User: How can a small helical binder hold a surface where oily side chains lie among charges and exposed backbone? It has to cover the former without stranding the polar groups away from water. The target is an HNH endonuclease from Tetragenococcus, possibly one domain of it.

Target sequence: MKEIWRTIVGYEGFYEVSSLGKVRSLKRSIEQKGDVKHIRAMEGRVLKHNLDRNGYHKVVLSKNGKTKTFKIHRLVAKAFILNTDNLPQVNHIDEDKTNNCVSNLEWCTAKQNINYGTRIKRQRVARGKKVEGIDSKGNIVFKFGTIREAAKYGFSHQCISACARGRNKKHKGLTWKYC

Starting minibinder, 70 residues: QNEFTPKQRKENIEFNLEVAKITLEKIKELGSESEKGEKHLTPLLRLLKRLKNQFPEMQKDIAELIRQID

The predicted pose of the binder on its target:
């Protein structure tokens, strides 16, 4: 799997963040003081992280003599995951706060992120029923306006219907319910 | 601010798809209904949910992965 590096916004030319949750400084020149003014090249390096009191990985970034602390999972999400709904938080999908791979991160809010984009629901008589796929922890993972829509994503129409009617327990690791 | 260039989109898709494929291979080895297999299946399904929402062009890739789940 090829690690991807991207610029950290506000630190262009100074720091990058990777798809695997690493942060690196970039090669740059700095002016050193002394009797004779001169410029020295600074080599880039991968930074060591620290833990905050809640177990999140953090790094300190320096720019123009000023330092600021950032949580790595937020840097990764900002660089690699769209946040069109302007959600304020980043969660770890596997609940391991040290796993900052982009595939393990999602933008979220603690209370509401469901109001998004589903307004057509009462006029679907005899055409199809809304279905939800629910994981073993009770989270709604997939929501489709019809079973036919779910079938476009590789779910079996018959298996979803059987689960939602109570004939089967699971399909593709999910319980399915009409909603 | 929350847009990616076409190159960045391609990189995101390829990276996440590779992770999903590796995870699915592990689930196949462990058995999707086993306790160990199910621990990988739950994160895989949530990753596929995010990819579905962010990358409509991945519909066929996601469908192929989902078909392979037992």
């Amino acid at each position: 799997m090829k690690e991807i590096w991207r610029t950290i916004v506000g630190y262009e030319g100074f720091y990058e963040v990777s798809s695997l949750g690493k942060v690196r400084s970039l090669k740059r020149s700095i002016e050193q003081k002394g009797d004779v003014k001169h410029i020295r090249a600074m080599e880039g390096r991968v930074l060591k992280h620290n833990l905050d009191r809640n177990g999140y990985h953090k790094v300190v970034l320096s720019k123009n003599g000023k330092t600021k602390t950032f949580k790595i999972h937020r840097l990764v999400a900002k660089a690699f995951i769209l946040n069109t709904d302007n959600l304020p938080q980043v969660n770890h999908i596997d609940e391991d706060k040290t796993n900052n791979c982009v595939s393990n991160l999602e933008w979220c809010t603690a209370k509401q992120n469901i109001n998004y984009g589903t307004r057509i629901k009462r006029q679907r008589v005899a055409r199809g029923k809304k279905v939800e796929g629910i994981d073993s922890k009770g989270n709604i993972v997939f929501k489709f306006g019809t079973i036919r829509e779910a079938a476009k994503y590789g779910f079996s129409h018959q298996c979803i219907s059987a689960c939602a009617r109570g004939r089967n327990k699971k399909h593709k690791g999910l319980t399915w319910k009409y909603c | 601010q929350n847009e990616f260039t076409p190159k960045q989109r391609k990189e995101n898709i390829e990276f996440n798809l590779e992770v999903a494929k590796i995870t699915l291979e592990k689930i196949k080895e462990l058995g999707s209904e086993s306790e160990k297999g199910e621990k990988h299946l739950t994160p895989l399904l949530r990753l596929l949910k995010r990819l579905k929402n962010q990358f409509p062009e991945m519909q066929k890739d996601i469908a192929e992965l989902i078909r392979q789940i037992d």

Expert: Each edit to the binder changes that balance of shape, charge and hydrogen bonding. All structures and binding effects here are computed, not measured.

User: Does binding get worse or better with Q8→E and V19→E, both in helix 1?

Expert: Neither, the prediction suggests, so the start remains the running best. Binder E8 keeps glutamine's packing and backbone hydrogen bond with target R6. Binder E19 still touches target M1 and S103, adding C101 and a hydrogen bond to S103. Binder R50 loses its bond to the target's L105 backbone, perhaps offsetting that gain.

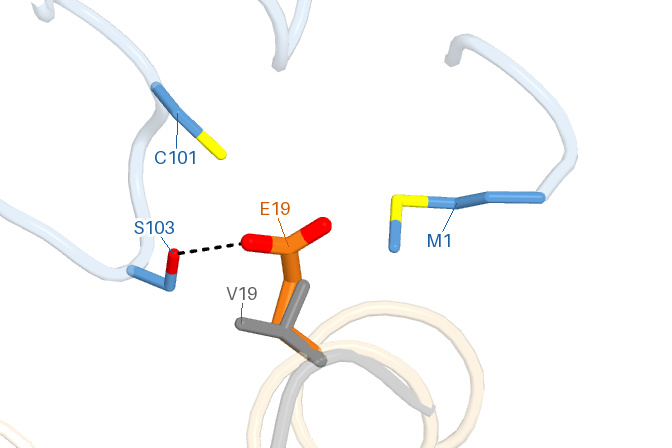
V19→E, with the old side chain gray, the new one orange, and target M1, C101 and S103 blue. Each close-up shows one of several predicted models, with close polar atoms joined by dashes; the description keeps to bonds found in a majority of the models.

User: Does Q8→E with P43→F favour binding or disfavour it?

Expert: It favours predicted binding, and both edits enter the running best. In helix 2, proline touches only target I93, while phenylalanine also reaches S103 and N104. Binder N16 gains a hydrogen bond to target S103. Position 8 keeps its contacts, so the ring's broader coverage is the likelier cause, though neither edit is tested alone.

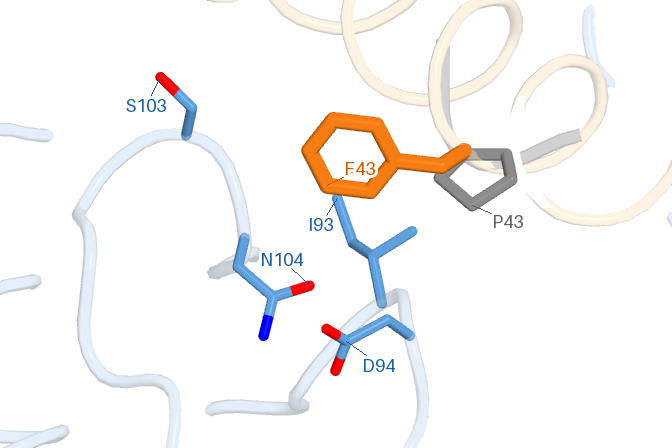
P43→F beside target I93, D94, S103 and N104.

User: Does the candidate with E11→Q and V19→E retain less affinity than the running best?

Expert: Yes, it is predicted to retain less and is dropped. In helix 1, binder Q11 still rests against target I4, but a neutral hydrogen bond replaces the salt bridge to R6. Binder E19 meets target M1 and S103 as valine does, with no hydrogen bond to compensate its charge. Either change could cost.

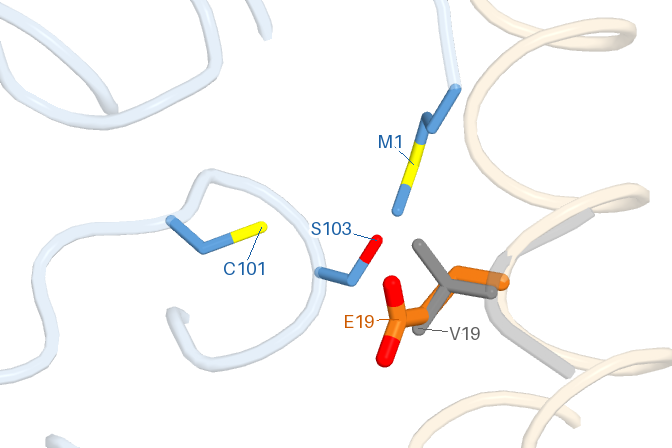
V19→E beside target M1, C101 and S103.

User: Would K49→A with I66→L hurt the binder's grip?

Expert: No, modelled binding holds steady, and the running best stays. In helix 2, alanine keeps lysine's contacts with target V141 and F142, suggesting the charge is dispensable. In helix 3, leucine keeps target Y153, F155 and the backbone bond to K172, but stops packing against G154 and K172. Binder R67 also lets go of those two, and binder E38 loses a hydrogen bond to target S136, with little net effect.

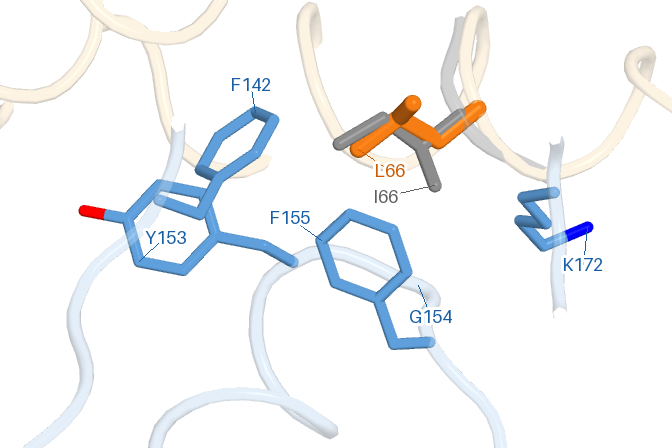
I66→L among target F142, Y153, G154, F155 and K172.

User: Is binding worse or better with V19→E and I27→V?

Expert: Worse, by prediction, so neither is kept. Binder position 27, in helix 1, has no lasting target contact either way. Binder E19 again lies against target M1 and S103, while binder N16 loses its bond to S103. An unpaired carboxylate may be the trouble, since E19 does hydrogen-bond in the candidate that tolerates it, but V27 could affect the binder's own packing.

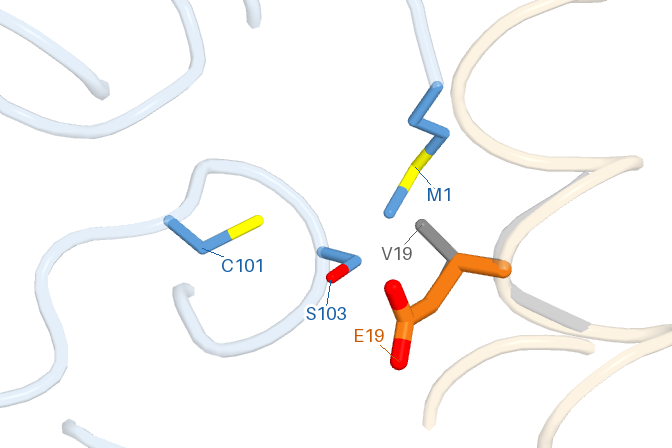
V19→E with target M1, C101 and S103.

User: Do N2→L and F15→Q favour binding or disfavour it?

Expert: They disfavour it in the model and are dropped. Binder F15, in helix 1, fills a largely nonpolar patch of target M1, K2, I4, S19, L20, C101 and V102. Glutamine only touches M1 and hydrogen-bonds to S19, probably a poor exchange. In the binder's opening loop, N2 merely grazes target L82, whereas L2 covers A79 through L82 as binder F4 shifts toward target R6.

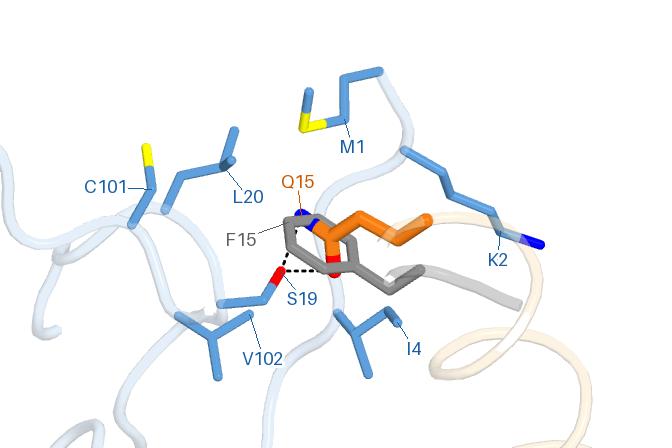
F15→Q among target M1, K2, I4, S19, L20, C101 and V102.

User: Does the candidate with F15→H and E18→V retain less affinity than the running best?

Expert: Yes, its expected affinity is lower, and it is set aside. The smaller, more polar histidine keeps only target M1, so a ring alone seems insufficient. One turn along, valine loses glutamate's hydrogen bond to the M1 backbone and scarcely reaches that residue. Binder F4 also leaves target A79, I81 and L82.

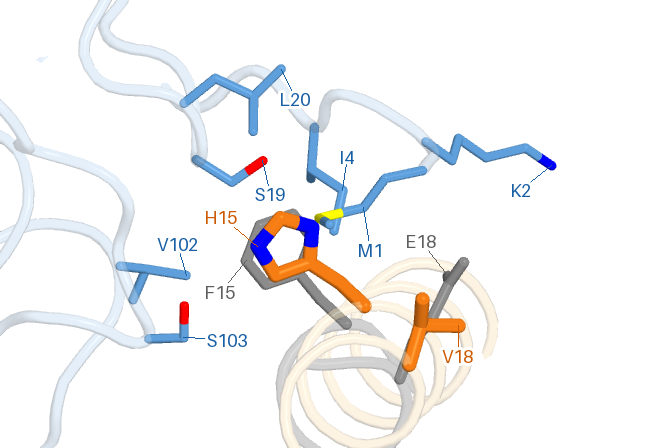
F15→H and E18→V near target M1, K2, I4, S19, L20, V102 and S103.

User: Would E11→R with L41→F hurt the grip?

Expert: Yes, predicted binding weakens greatly, so neither is carried forward. Arginine still touches target I4, but gives up the R6 salt bridge and brings positive charge near target K2, which plausibly repels it. In helix 2, F41 settles against target G173, which leucine only brushes. Binder F4 again slides toward target R6, and a new salt bridge from binder E8 to R6 does not rescue the candidate.

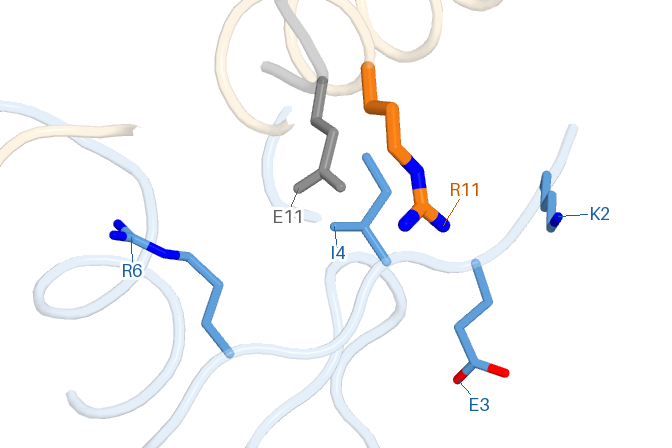
E11→R near target K2, E3, I4 and R6.

User: Does binding get worse or better with T42→V and R67→F?

Expert: Most likely neither, as computed, and the running best stands. Binder position 42, in helix 2, only skims target D135 and S136 with either side chain. In helix 3, F67 loses arginine's contact with target G154 but keeps the backbone hydrogen bond to K172, which may explain the tolerance.

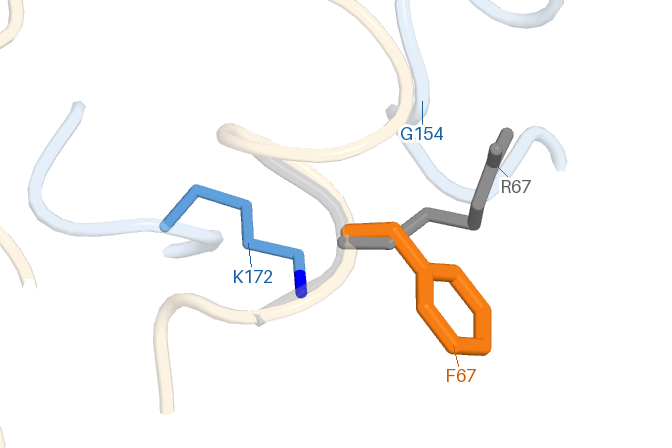
R67→F beside target G154 and K172.

User: Does F4→L with Q59→A favour binding or disfavour it?

Expert: It strongly disfavours modelled binding and is dropped. The binder's loop phenylalanine lies across target A79, F80, I81 and L82, whereas leucine finds no stable contact. Binder E8 also loses target R6, and binder E11 loses target I4, suggesting the ring steadies this whole end. In helix 3, alanine keeps target Y153 but loses glutamine's contact with K152, which may contribute.

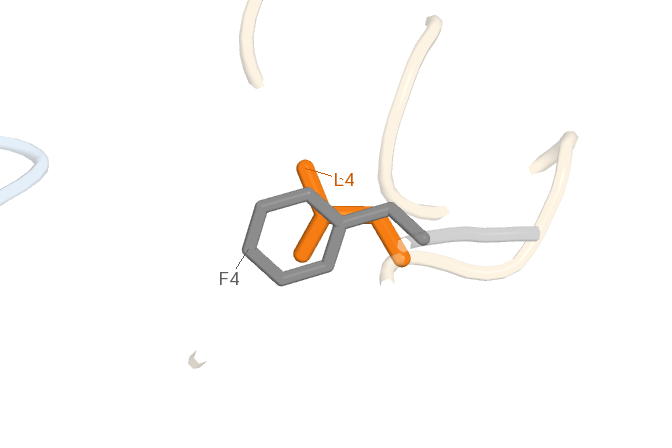
F4→L, with the old binder laid onto the new pose.

User: Does the candidate with F4→Y and I66→W retain less affinity than the running best?

Expert: Yes, far less by prediction, and it is discarded. Tyrosine adds a hydroxyl where binder F4 meets the target's nonpolar A79 to L82 stretch, and tryptophan adds bulk where binder I66 fits against target Y153, G154, F155 and K172. Either might fit badly, but the binder cannot be placed reliably, so no new contacts explain the result.

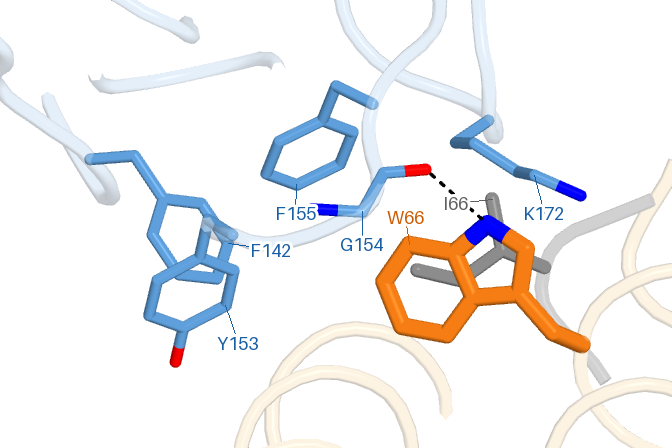
I66→W with target F142, Y153, G154, F155 and K172.

User: Would E11→Y with I62→F hurt the grip?

Expert: Yes, it is expected to weaken sharply, so the running best stays. Tyrosine removes the charge that pairs with target R6, while phenylalanine enlarges a helix 3 side chain resting on target Y153. The bound arrangement is again too uncertain to show which matters.

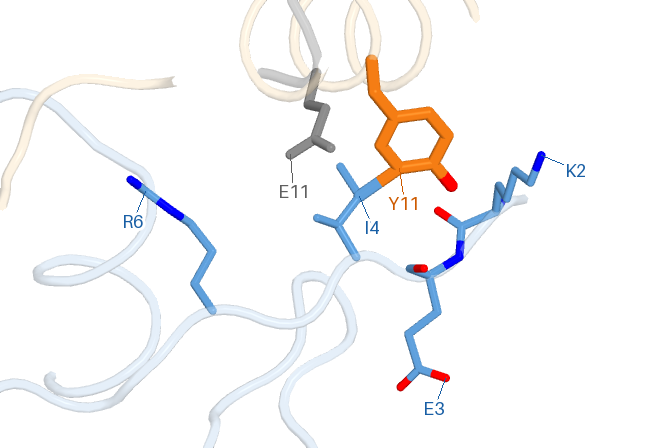
E11→Y with target K2, E3, I4 and R6.

User: Is binding worse or better with L47→M and A63→G?

Expert: Worse, the model suggests, and both are dropped. In helix 2, methionine keeps leucine's contact with target S103, and binder R50 gains one with target E106. In helix 3, glycine removes the methyl group that sits against target Y153. That loss, or glycine's tendency to loosen helices, may be responsible.

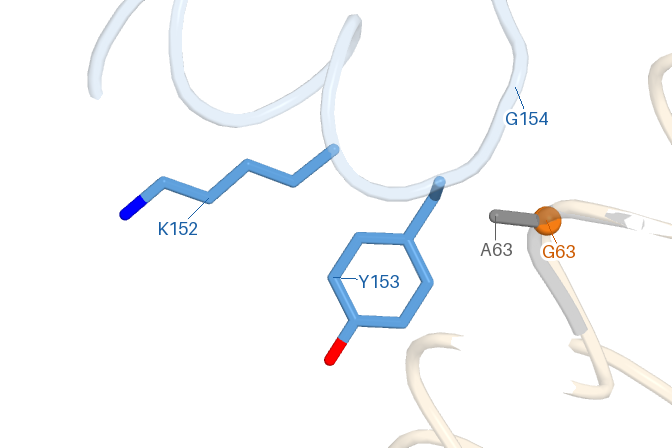
A63→G beside target K152, Y153 and G154.

User: Do Q54→R and A63→D favour binding or disfavour it?

Expert: They heavily disfavour predicted binding and are not kept. In helix 2, arginine loses glutamine's hydrogen bond to the target's L82 backbone. Aspartate loses alanine's contact with target Y153, perhaps because a carboxylate prefers water to an aromatic surface. The disturbance spreads, with binder E18 losing its bond to target M1 and binder R50 leaving target I81.

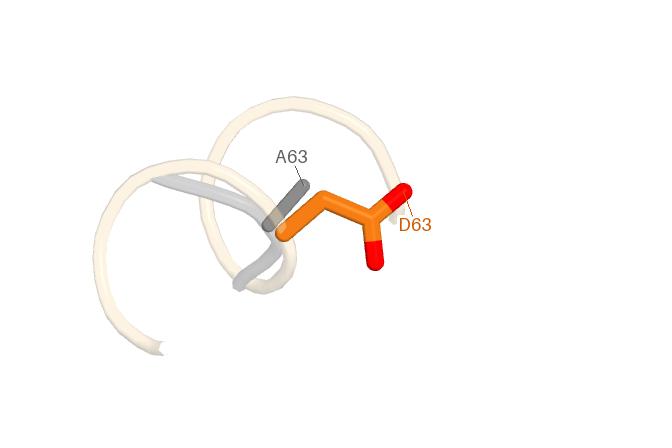
A63→D, with the old binder overlaid on the new pose.

User: Does the candidate with N2→F and L41→K retain less affinity than the running best?

Expert: No, it is predicted to hold more and becomes the running best. Where asparagine only grazes target L82, binder F2 covers F80, I81 and L82. Binder F4 gives up target A79, I81 and L82 to lie against R6 and F80. Target R6 also gains a backbone hydrogen bond from binder E3 and a salt bridge with binder E8. Like leucine, K41 hardly meets target K172 and G173, so the added ring is the likelier, though unproven, cause.

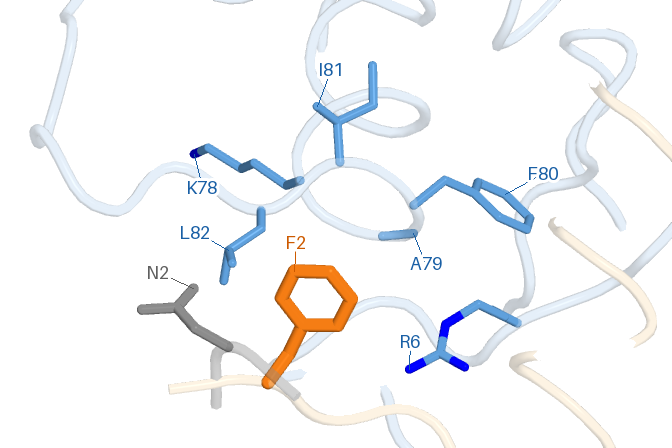
N2→F near target R6, K78, A79, F80, I81 and L82, with the old binder laid onto the new pose.

User: Would F2→E with Q54→V hurt the grip?

Expert: Yes, computed binding falls steeply, and neither is kept. Glutamate finds no hold on the oily stretch that phenylalanine covers, and binder E3 and F4 both release target R6. Valine still touches target L82 but cannot make glutamine's hydrogen bond to the F80 backbone. Both losses affect the same patch and may compound each other.

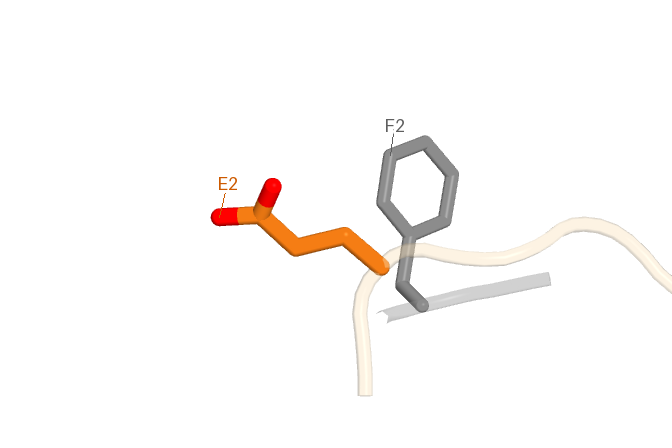
F2→E, with the old binder superimposed on the new pose.

User: Which design is best overall?

Expert: The one carrying N2→F, Q8→E, L41→K and P43→F. It is predicted to bind far better than the start, with a confidently modelled interface.

Final sequence: QFEFTPKERKENIEFNLEVAKITLEKIKELGSESEKGEKHKTFLLRLLKRLKNQFPEMQKDIAELIRQID

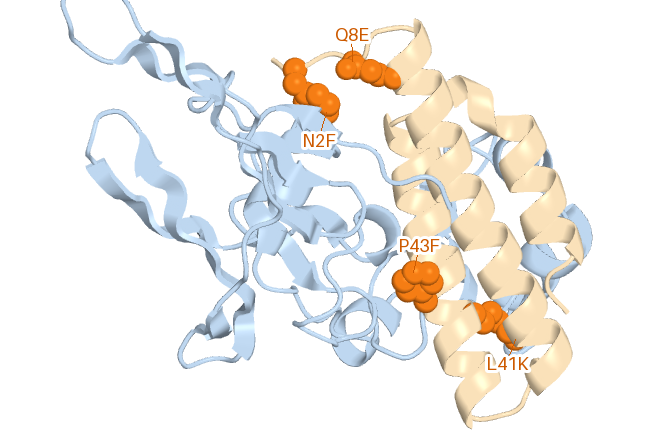
The whole final complex, with the target pale blue, the binder pale orange and side chains that differ from the start as orange spheres.

User: What does this target want from a binder?

Expert: The predictions favour phenylalanines on its nonpolar patches: binder F2 and F4 around target F80 to L82, binder F15 among target I4, L20 and V102, and binder F43 across target I93, S103 and N104. They also favour acidic binder residues at 8 and 11 near the target's basic R6, and backbone partners such as binder E18 for target M1 and binder Q54 for target F80. Against target Y153, they favour alanine at binder position 63 and medium-sized aliphatic side chains at 62 and 66. Binder positions 42, 49 and 67 appear more forgiving.

Because the edits come in pairs, individual blame is an inference. Still, the predictions argue against glutamate at binder position 2 or 19, leucine or tyrosine at 4, losing the negative charge at 11, polar replacements at 15, large rings at 62 or 66, and glycine or aspartate at 63.